User: How can a small helical binder grip a patch where exposed hydrocarbon side chains sit among loops and charged groups? The target is a DNA primase/nucleoside triphosphatase C-terminal domain-containing protein, possibly just one domain of it, and the minibinder has 92 residues.

Target sequence: MSASHFQQFLTEATASDPSGDSPLGPDCLYGLYVSWAELHGLTPKPDQAFRAGMLRCGVDIRNSRLRMKGPAAADYILSSYPAVA

Starting binder: SIEELREEVKQIFSKIAALVDFFAENRDRMRRDPERRRRARKFVTSMRKVVEGKLAAVRAAGNPEMKDIEEMLERSLGLLDELERLLDELEQ

Co-folded model of the target and the binder:
């Protein structure tokens, strides 16, 4: 699992949020990654491999200073909220 | 705790803002995607209830330490209104 896989995820699904006003916590970050992988027709890596990949990309998952964006973010958000009957 | 609530409300606001930005930036694609539009309307309905419930509770508490939380919830309602207006526009 190369840095290019996780680097591509970060580029496409996240943007810098240095103020921390739109926090992206560790569980949300992994959920966002899963949605991104599914959009690309990929099998997402398990959580431990993802955490190791984020560390290799220089991302502190407990204080990432990232916000979510793009179609992976939209799908992640929309799949996280059940329809009201 | 207040800090747990503050973090939860920040995440709610972030999710709503991300959807507004996405739909505003991808109007043509979203006009051609009724399934995502339908899901977004269900999100607006569900999330409005959540935000309104939290806002009522924060207002009833009357705690000055929660003023920023109250303001962010009010901003979230405004963004939900904006998302709903975008969805209405895309139906045209």

Expert: It has to cover nonpolar surface without stranding polar groups away from water. Initially, the binder's first and third helices meet a helical stretch of the target bearing Ala74, Asp75, Ile77, Leu78 and Tyr81, and the first also reaches the loop around target Pro23. All structures and binding changes here are computed predictions, not observations.

User: The first round is Ser14→Leu/Phe43→Met. Binder Ser14 rests on target Ser22, and Phe43 on target Ile77, Leu78 and Tyr81. What happens?

Expert: Predicted affinity falls sharply, so the starting design remains the parent sequence, the best so far on which each round builds. The variant cannot be placed reliably on the target. Crowding at the loop or loss of aromatic packing could be responsible, but the two cannot be separated.

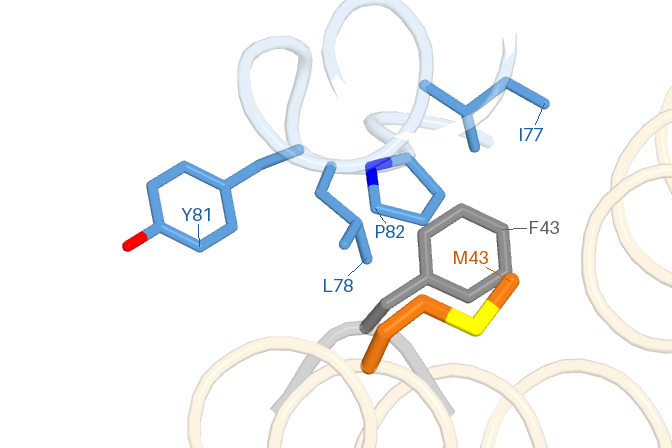
Phe43→Met near target Ile77, Leu78 and Tyr81, with the old side chain gray, the new one orange and target residues blue. Only one of the repeated predictions is pictured each time, with dashes for its possible hydrogen bonds; the discussion ignores those that don't recur across predictions.

User: What about Glu8→Lys, at a first-helix position with no lasting target contact?

Expert: The prediction is about level, and the parent sequence stays. Lysine also finds no partner, which may explain why reversing the charge matters little. Elsewhere, binder Val50 meets target Ala85.

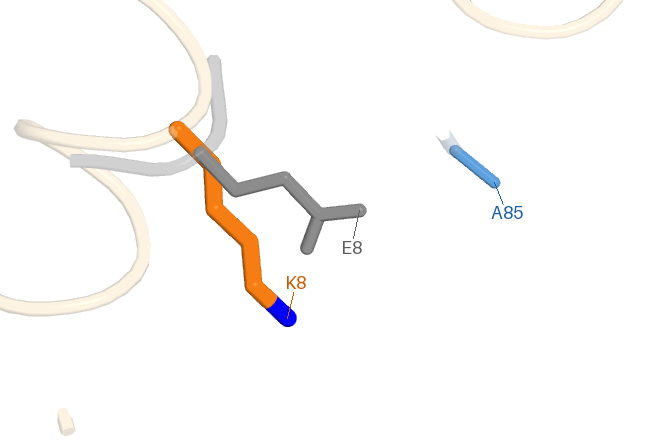
Glu8→Lys, shown with target Ala85.

User: Arg36, in the binder's third helix, forms a salt bridge with target Asp75. How does Arg36→Leu fare?

Expert: Predicted affinity hardly moves, and arginine is retained. Leucine only grazes target Leu78, but binder Arg39 takes over the bridge and hydrogen-bonds to target Ser79, plausibly compensating.

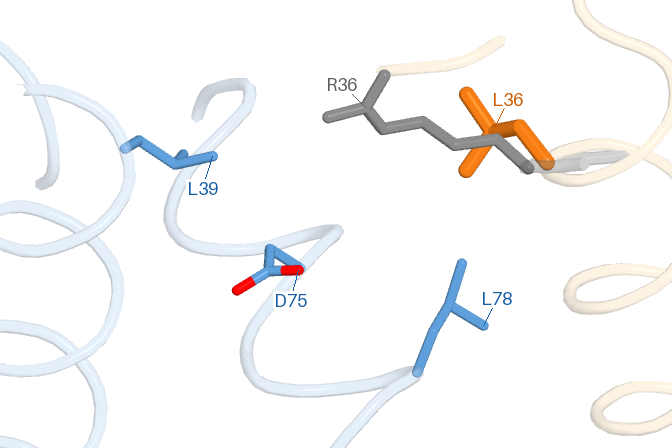
Arg36→Leu beside target Asp75 and Leu78.

User: Next is Phe22→Leu in the first helix, where the ring lies against target Gly70, Pro71 and Ala74.

Expert: It comes out behind in the prediction and is dropped. Leucine keeps target Gly70 and Ala74 but loses Pro71, and the binder shifts position. A broad ring probably spans this junction of loop and helix better than a shorter, branched side chain.

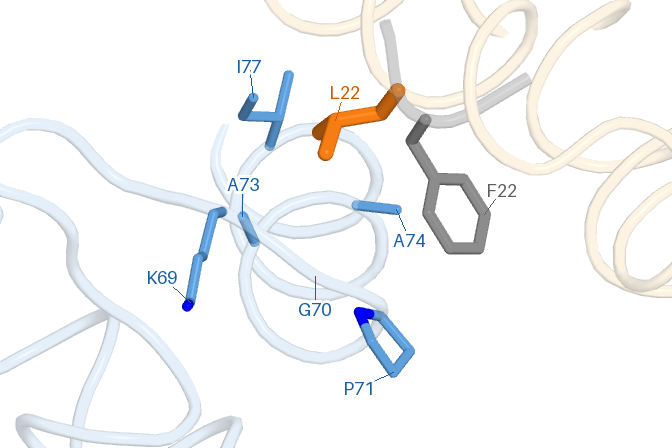
Phe22→Leu near target Gly70, Pro71 and Ala74.

User: And Met30→Ser? This second-helix methionine has no consistent contact with the target.

Expert: Predicted affinity rises, and Ser30 enters the parent sequence. Serine does not engage the target either, but binder Arg29 now meets target Pro71, and binder Ala40 meets target Leu78. The effect seems indirect, perhaps through how the helices settle together.

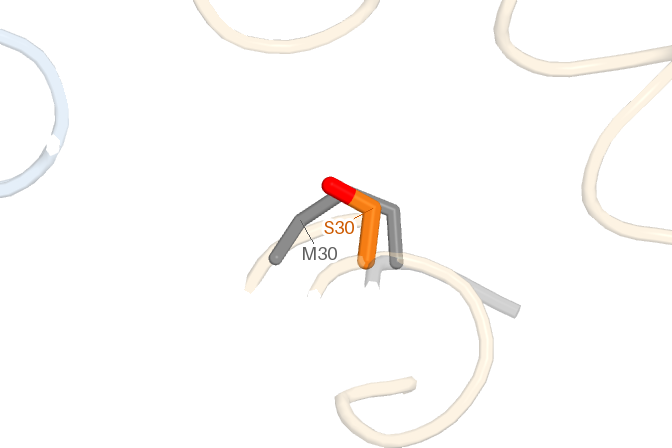
Met30→Ser, with no target residue close enough to draw.

User: Gln11, in the binder's first helix, hydrogen-bonds to the backbone of target Pro23. What does Gln11→Tyr do?

Expert: The two are roughly tied in the prediction, so glutamine stays. Tyrosine leans on target Cys28, while binder Lys15 gains contact with target Met68. The new packing may offset the lost hydrogen bond.

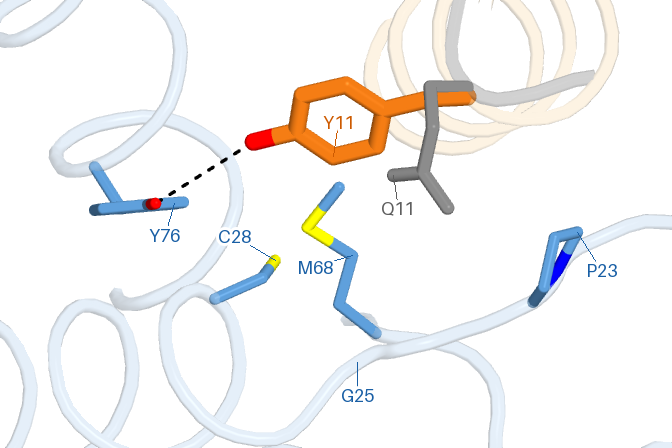
Gln11→Tyr near target Pro23, Cys28 and Met68.

User: A helical turn earlier, binder Glu7 just brushes target Pro23. What about Glu7→Met?

Expert: Predicted affinity is essentially unchanged, and the substitution is not kept. Methionine settles against that proline, but binder Gln11 loses its hydrogen bond there, so one interaction appears to be traded for another.

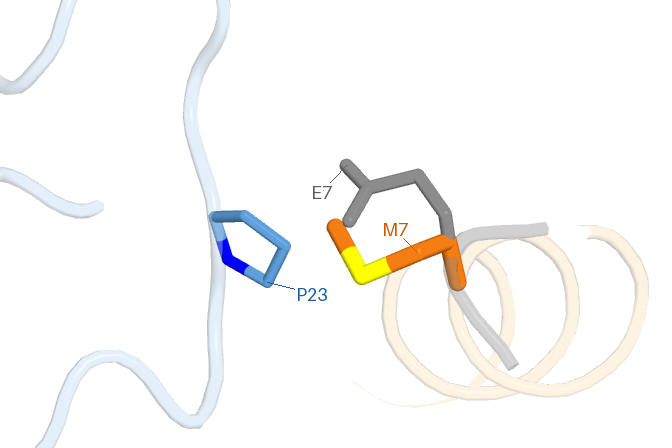
Glu7→Met beside target Pro23.

User: The next round is Lys15→Glu, where the first-helix lysine lies along target Ile77.

Expert: It makes little predicted difference, and lysine remains. Glutamate touches the same isoleucine, although binder Gln11 again loses its hydrogen bond. The contact probably depends on the side chain's carbon stem more than its terminal charge.

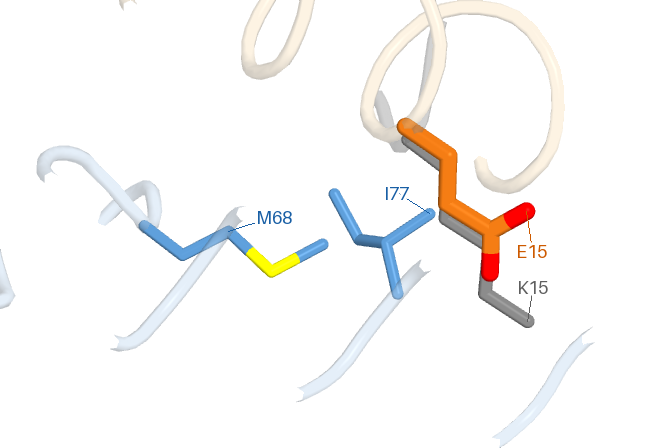
Lys15→Glu near target Met68 and Ile77.

User: How about Lys42→Leu/Val50→Trp? Neither third-helix residue holds a stable target contact in the parent sequence.

Expert: The pair comes out about even in the prediction and is left aside. Leucine reaches target Ala83, while tryptophan finds no lasting partner. Extra hydrophobic bulk at these positions apparently offers little.

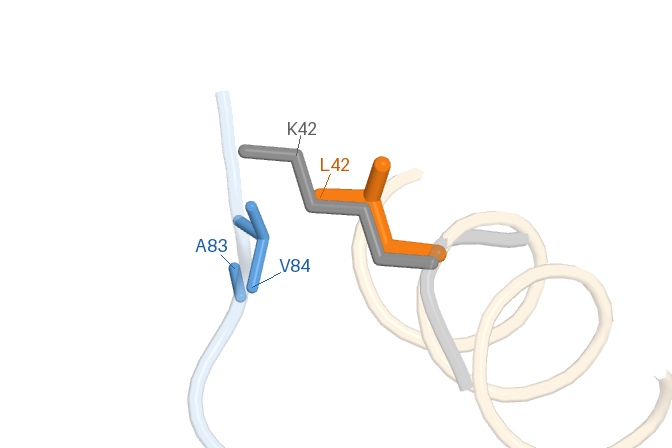
Lys42→Leu near target Ala83 and Val84.

User: Now Leu19→Val/Phe43→Ile. Binder Leu19, in the first helix, covers target Ala74, Ile77 and Leu78, while binder Phe43 covers target Ile77, Leu78 and Tyr81.

Expert: This lands far behind in the prediction, with no dependable bound arrangement, and is discarded. Both replacements are smaller and branch next to the backbone, so they may underfill the interface and suit a helix less well. Both rounds replacing Phe43 fare badly, but neither isolates it.

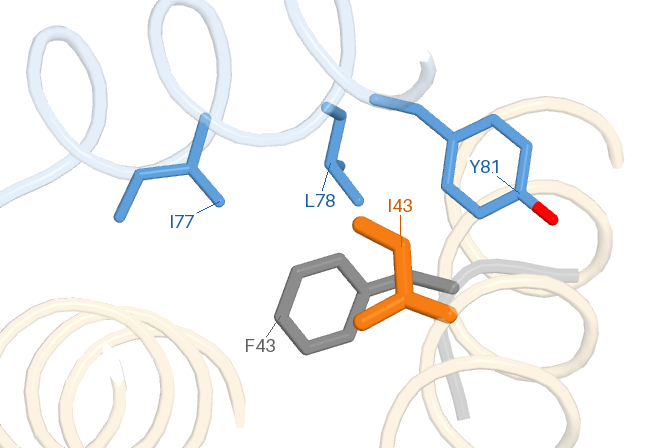
Phe43→Ile facing target Ile77, Leu78 and Tyr81.

User: What of Glu8→Lys/Ala18→Tyr? In the binder's first helix, Glu8 has no regular partner, and Ala18 only skims target Met68 and Ile77.

Expert: The pair comes out ahead in the prediction, and both join the parent sequence. Tyrosine fits against target Lys69, Ala73, Ala74 and Ile77 and hydrogen-bonds to the backbone of target Gly70. Binder Arg39 gains a salt bridge and a backbone hydrogen bond with target Asp75, while the binder's Gln11 hydrogen bond and Ala40 contact disappear. Lys8 remains unengaged and makes no clear difference alone in the earlier round, so the gain probably comes from tyrosine filling space that alanine leaves open.

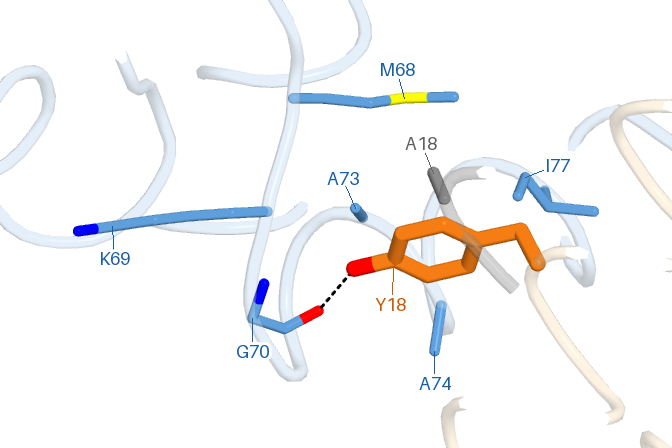
Ala18→Tyr among target Lys69, Gly70, Ala73, Ala74 and Ile77.

User: Binder Arg39, in the third helix, now holds target Asp75 and rests on target Leu78. What follows from Arg39→Pro?

Expert: Predicted affinity falls steeply, and the parent sequence stands. Proline loses the bonds to the aspartate and scarcely reaches the leucine. It also lacks the backbone amide hydrogen that a helix uses, so it may distort this part of the binding face.

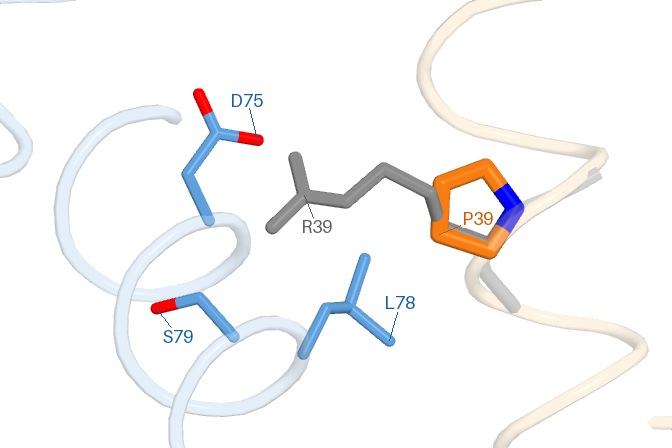
Arg39→Pro near target Asp75, Leu78 and Ser79.

User: And Tyr18→Ala alone? The tyrosine touches target Lys69, Ala73, Ala74 and Ile77 and bonds to the Gly70 backbone.

Expert: The reversal comes out behind in the prediction, so Tyr18 stays. Alanine makes only glancing contact with target Met68 and Ile77. Binder Arg39 swaps its bonds to target Asp75 for one to the backbone of target Leu78, which binder Ala40 also touches again. With binder Lys8 still present, this isolates tyrosine's contribution, probably a combination of ring packing and hydrogen bonding.

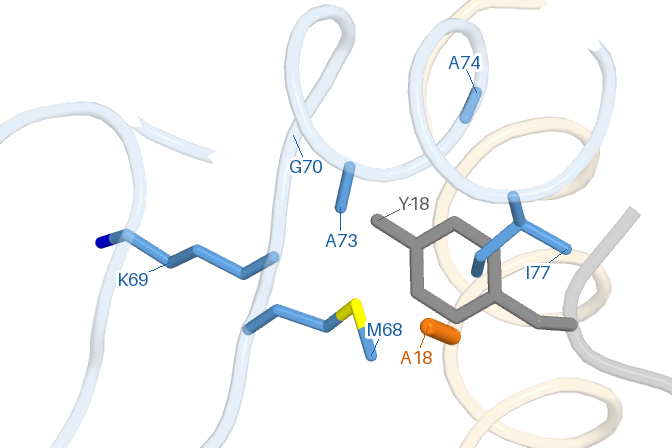
Tyr18→Ala near target Met68, Gly70, Ala74 and Ile77.

User: What does Asp21→Asn do, at a first-helix position without a persistent target contact?

Expert: Predicted affinity holds about steady, and aspartate is kept. Asparagine is equally unengaged, suggesting that this charge matters little to the interface.

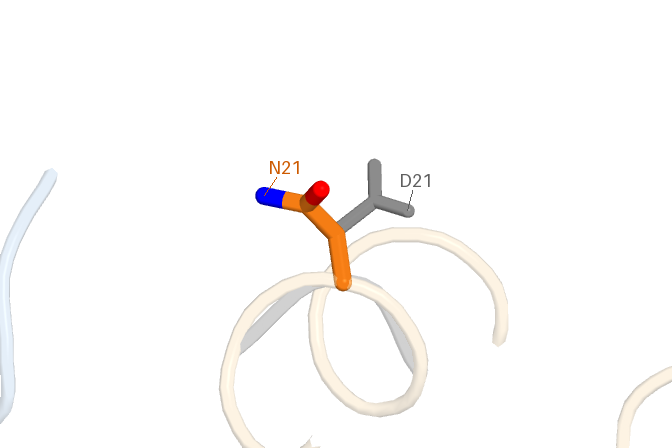
Asp21→Asn, with no target residue near enough to show.

User: Next comes Arg39→Met. The arginine has its salt bridge and backbone hydrogen bond to target Asp75, plus contact with target Leu78.

Expert: Predicted affinity rises, and Met39 becomes part of the parent sequence. Methionine lies against target Leu78 and Ser79, and binder Ser14 now nestles against target Pro23 and Leu24. The bridge from position 39 thus looks dispensable, and a flexible, helix-friendly nonpolar chain may suit the leucine better. That also points to backbone distortion or poor packing as proline's problem.

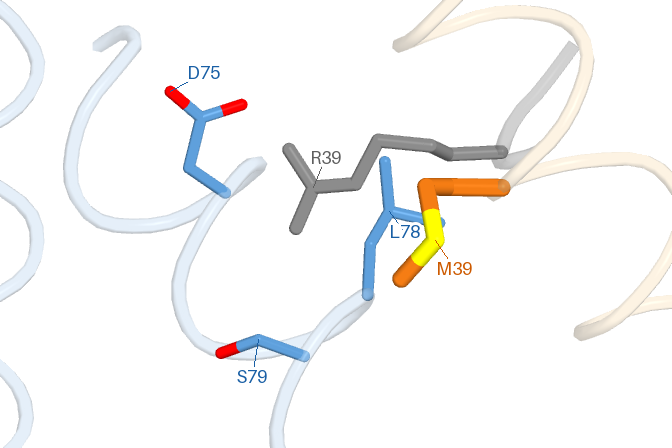
Arg39→Met near target Asp75, Leu78 and Ser79.

User: How does Phe13→Tyr fare? This first-helix ring makes no sustained contact with the target.

Expert: It falls behind in the prediction and is not adopted. Tyrosine also stays off the target, yet binder Gln11 loses target Pro23, and binder Ser14 loses target Pro23 and Leu24. The added hydroxyl might disturb the binder's own packing, though the contacts do not establish a cause.

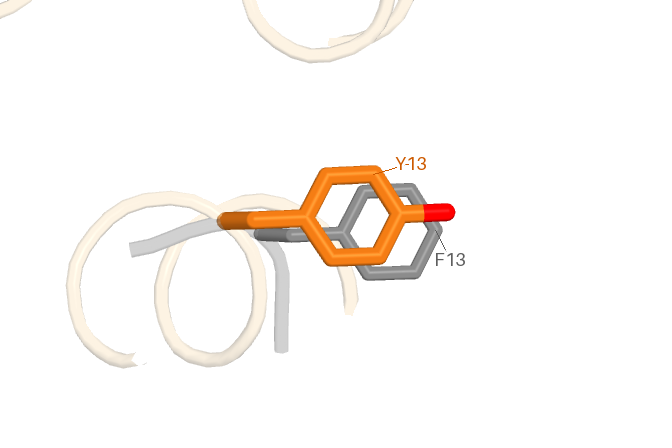
Phe13→Tyr, with no target residue within drawing range.

User: Binder Gln11 currently rests against target Pro23. What about Gln11→Lys?

Expert: Predicted affinity falls, so glutamine remains. Lysine finds no stable partner and binder Ser14 loses its loop contacts, although binder Phe22 gains target Gly70. The tyrosine tolerated here earlier still touches the target, so staying engaged may matter more than having glutamine specifically.

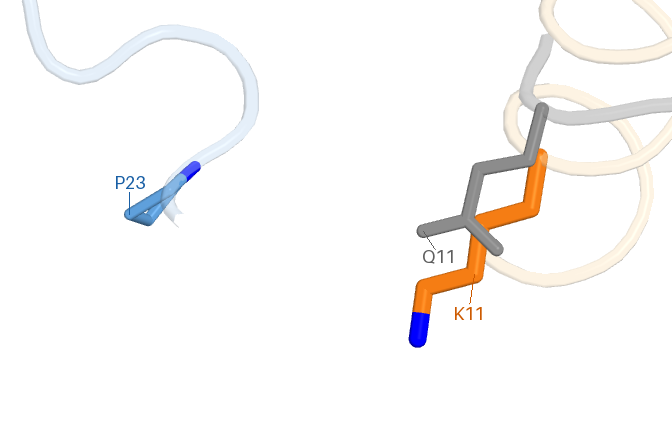
Gln11→Lys beside target Pro23.

User: Then Ser14→Val/Gly53→Glu? The serine sits against target Pro23 and Leu24, while the third-helix glycine has no steady partner on the target.

Expert: There is a large fall in predicted affinity, and neither is kept. Neither new residue holds onto the target, and binder Gln11 loses target Pro23. Both rounds enlarging Ser14 do poorly, suggesting limited room by the loop, but each includes another substitution that could contribute.

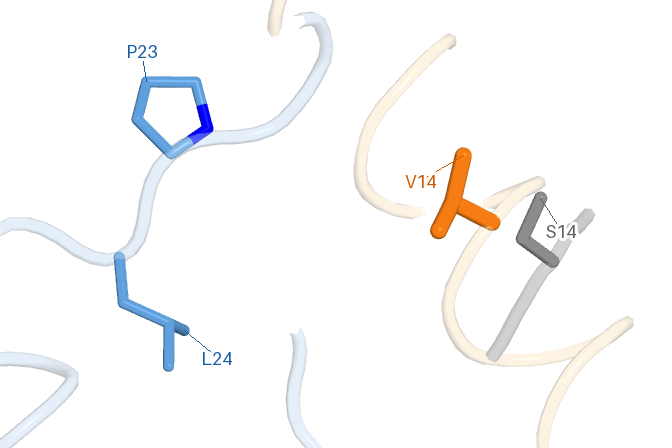
Ser14→Val beside target Pro23 and Leu24.

User: What happens with Gln11→Lys/Tyr18→Ala? The glutamine touches target Pro23, and the tyrosine engages target Lys69, Gly70, Ala73, Ala74 and Ile77.

Expert: The pair comes out far behind in the prediction, leaving the parent sequence intact. Lysine is unengaged, and alanine meets only target Met68. Binder Ser14 slips from target Pro23 and Leu24 to Ser22, while binder Lys10 and Phe22 pick up target Pro23 and Gly70, respectively. Each substitution is unfavorable alone, and their costs appear to accumulate.

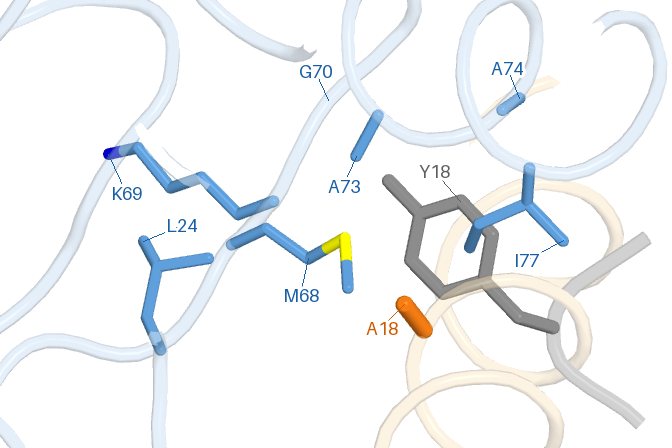
Tyr18→Ala near target Leu24, Met68, Gly70 and Ile77.

User: Which design is best overall?

Expert: The one carrying Glu8→Lys/Ala18→Tyr/Met30→Ser/Arg39→Met comes out far ahead of the start in the prediction, with a confidently modelled interface.

Final binder: SIEELREKVKQIFSKIAYLVDFFAENRDRSRRDPERRRMARKFVTSMRKVVEGKLAAVRAAGNPEMKDIEEMLERSLGLLDELERLLDELEQ

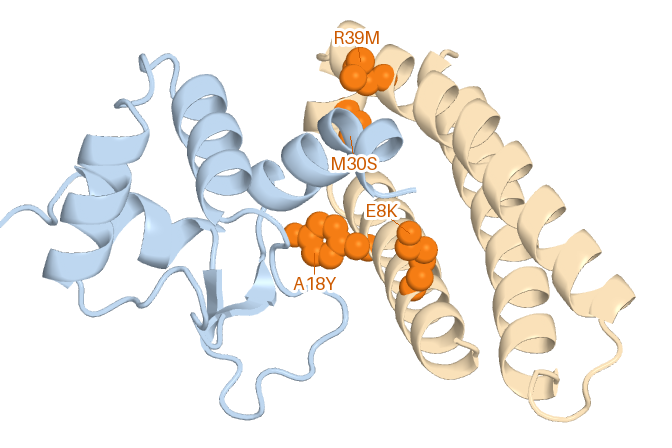
The whole final complex, with the target pale blue, the binder pale orange and side chains that differ from the start as orange spheres.

User: So what does this target want from a binder?

Expert: The predictions favor a broad nonpolar face over target Ala74, Ile77, Leu78 and Tyr81, supplied by binder Leu19, Met39 and Phe43, with the ring of binder Phe22 reaching target Pro71. At binder position 18 they favor tyrosine, which both packs and hydrogen-bonds to the target backbone. Against the target's Pro23 loop they favor binder Gln11 and probably a small residue at 14. Away from the interface, they prefer serine at binder position 30 and phenylalanine at 13.

Charge seems less decisive at binder positions 8, 15 and 21. Binder Arg36 bridges to target Asp75, and its replacement is tested only where another arginine can take over. The predictions argue against proline at binder position 39, lysine at 11, and giving up the rings at 18 or 22. Less certainly, because the evidence comes from paired substitutions, they also discourage enlarging position 14 or shrinking 19 and 43.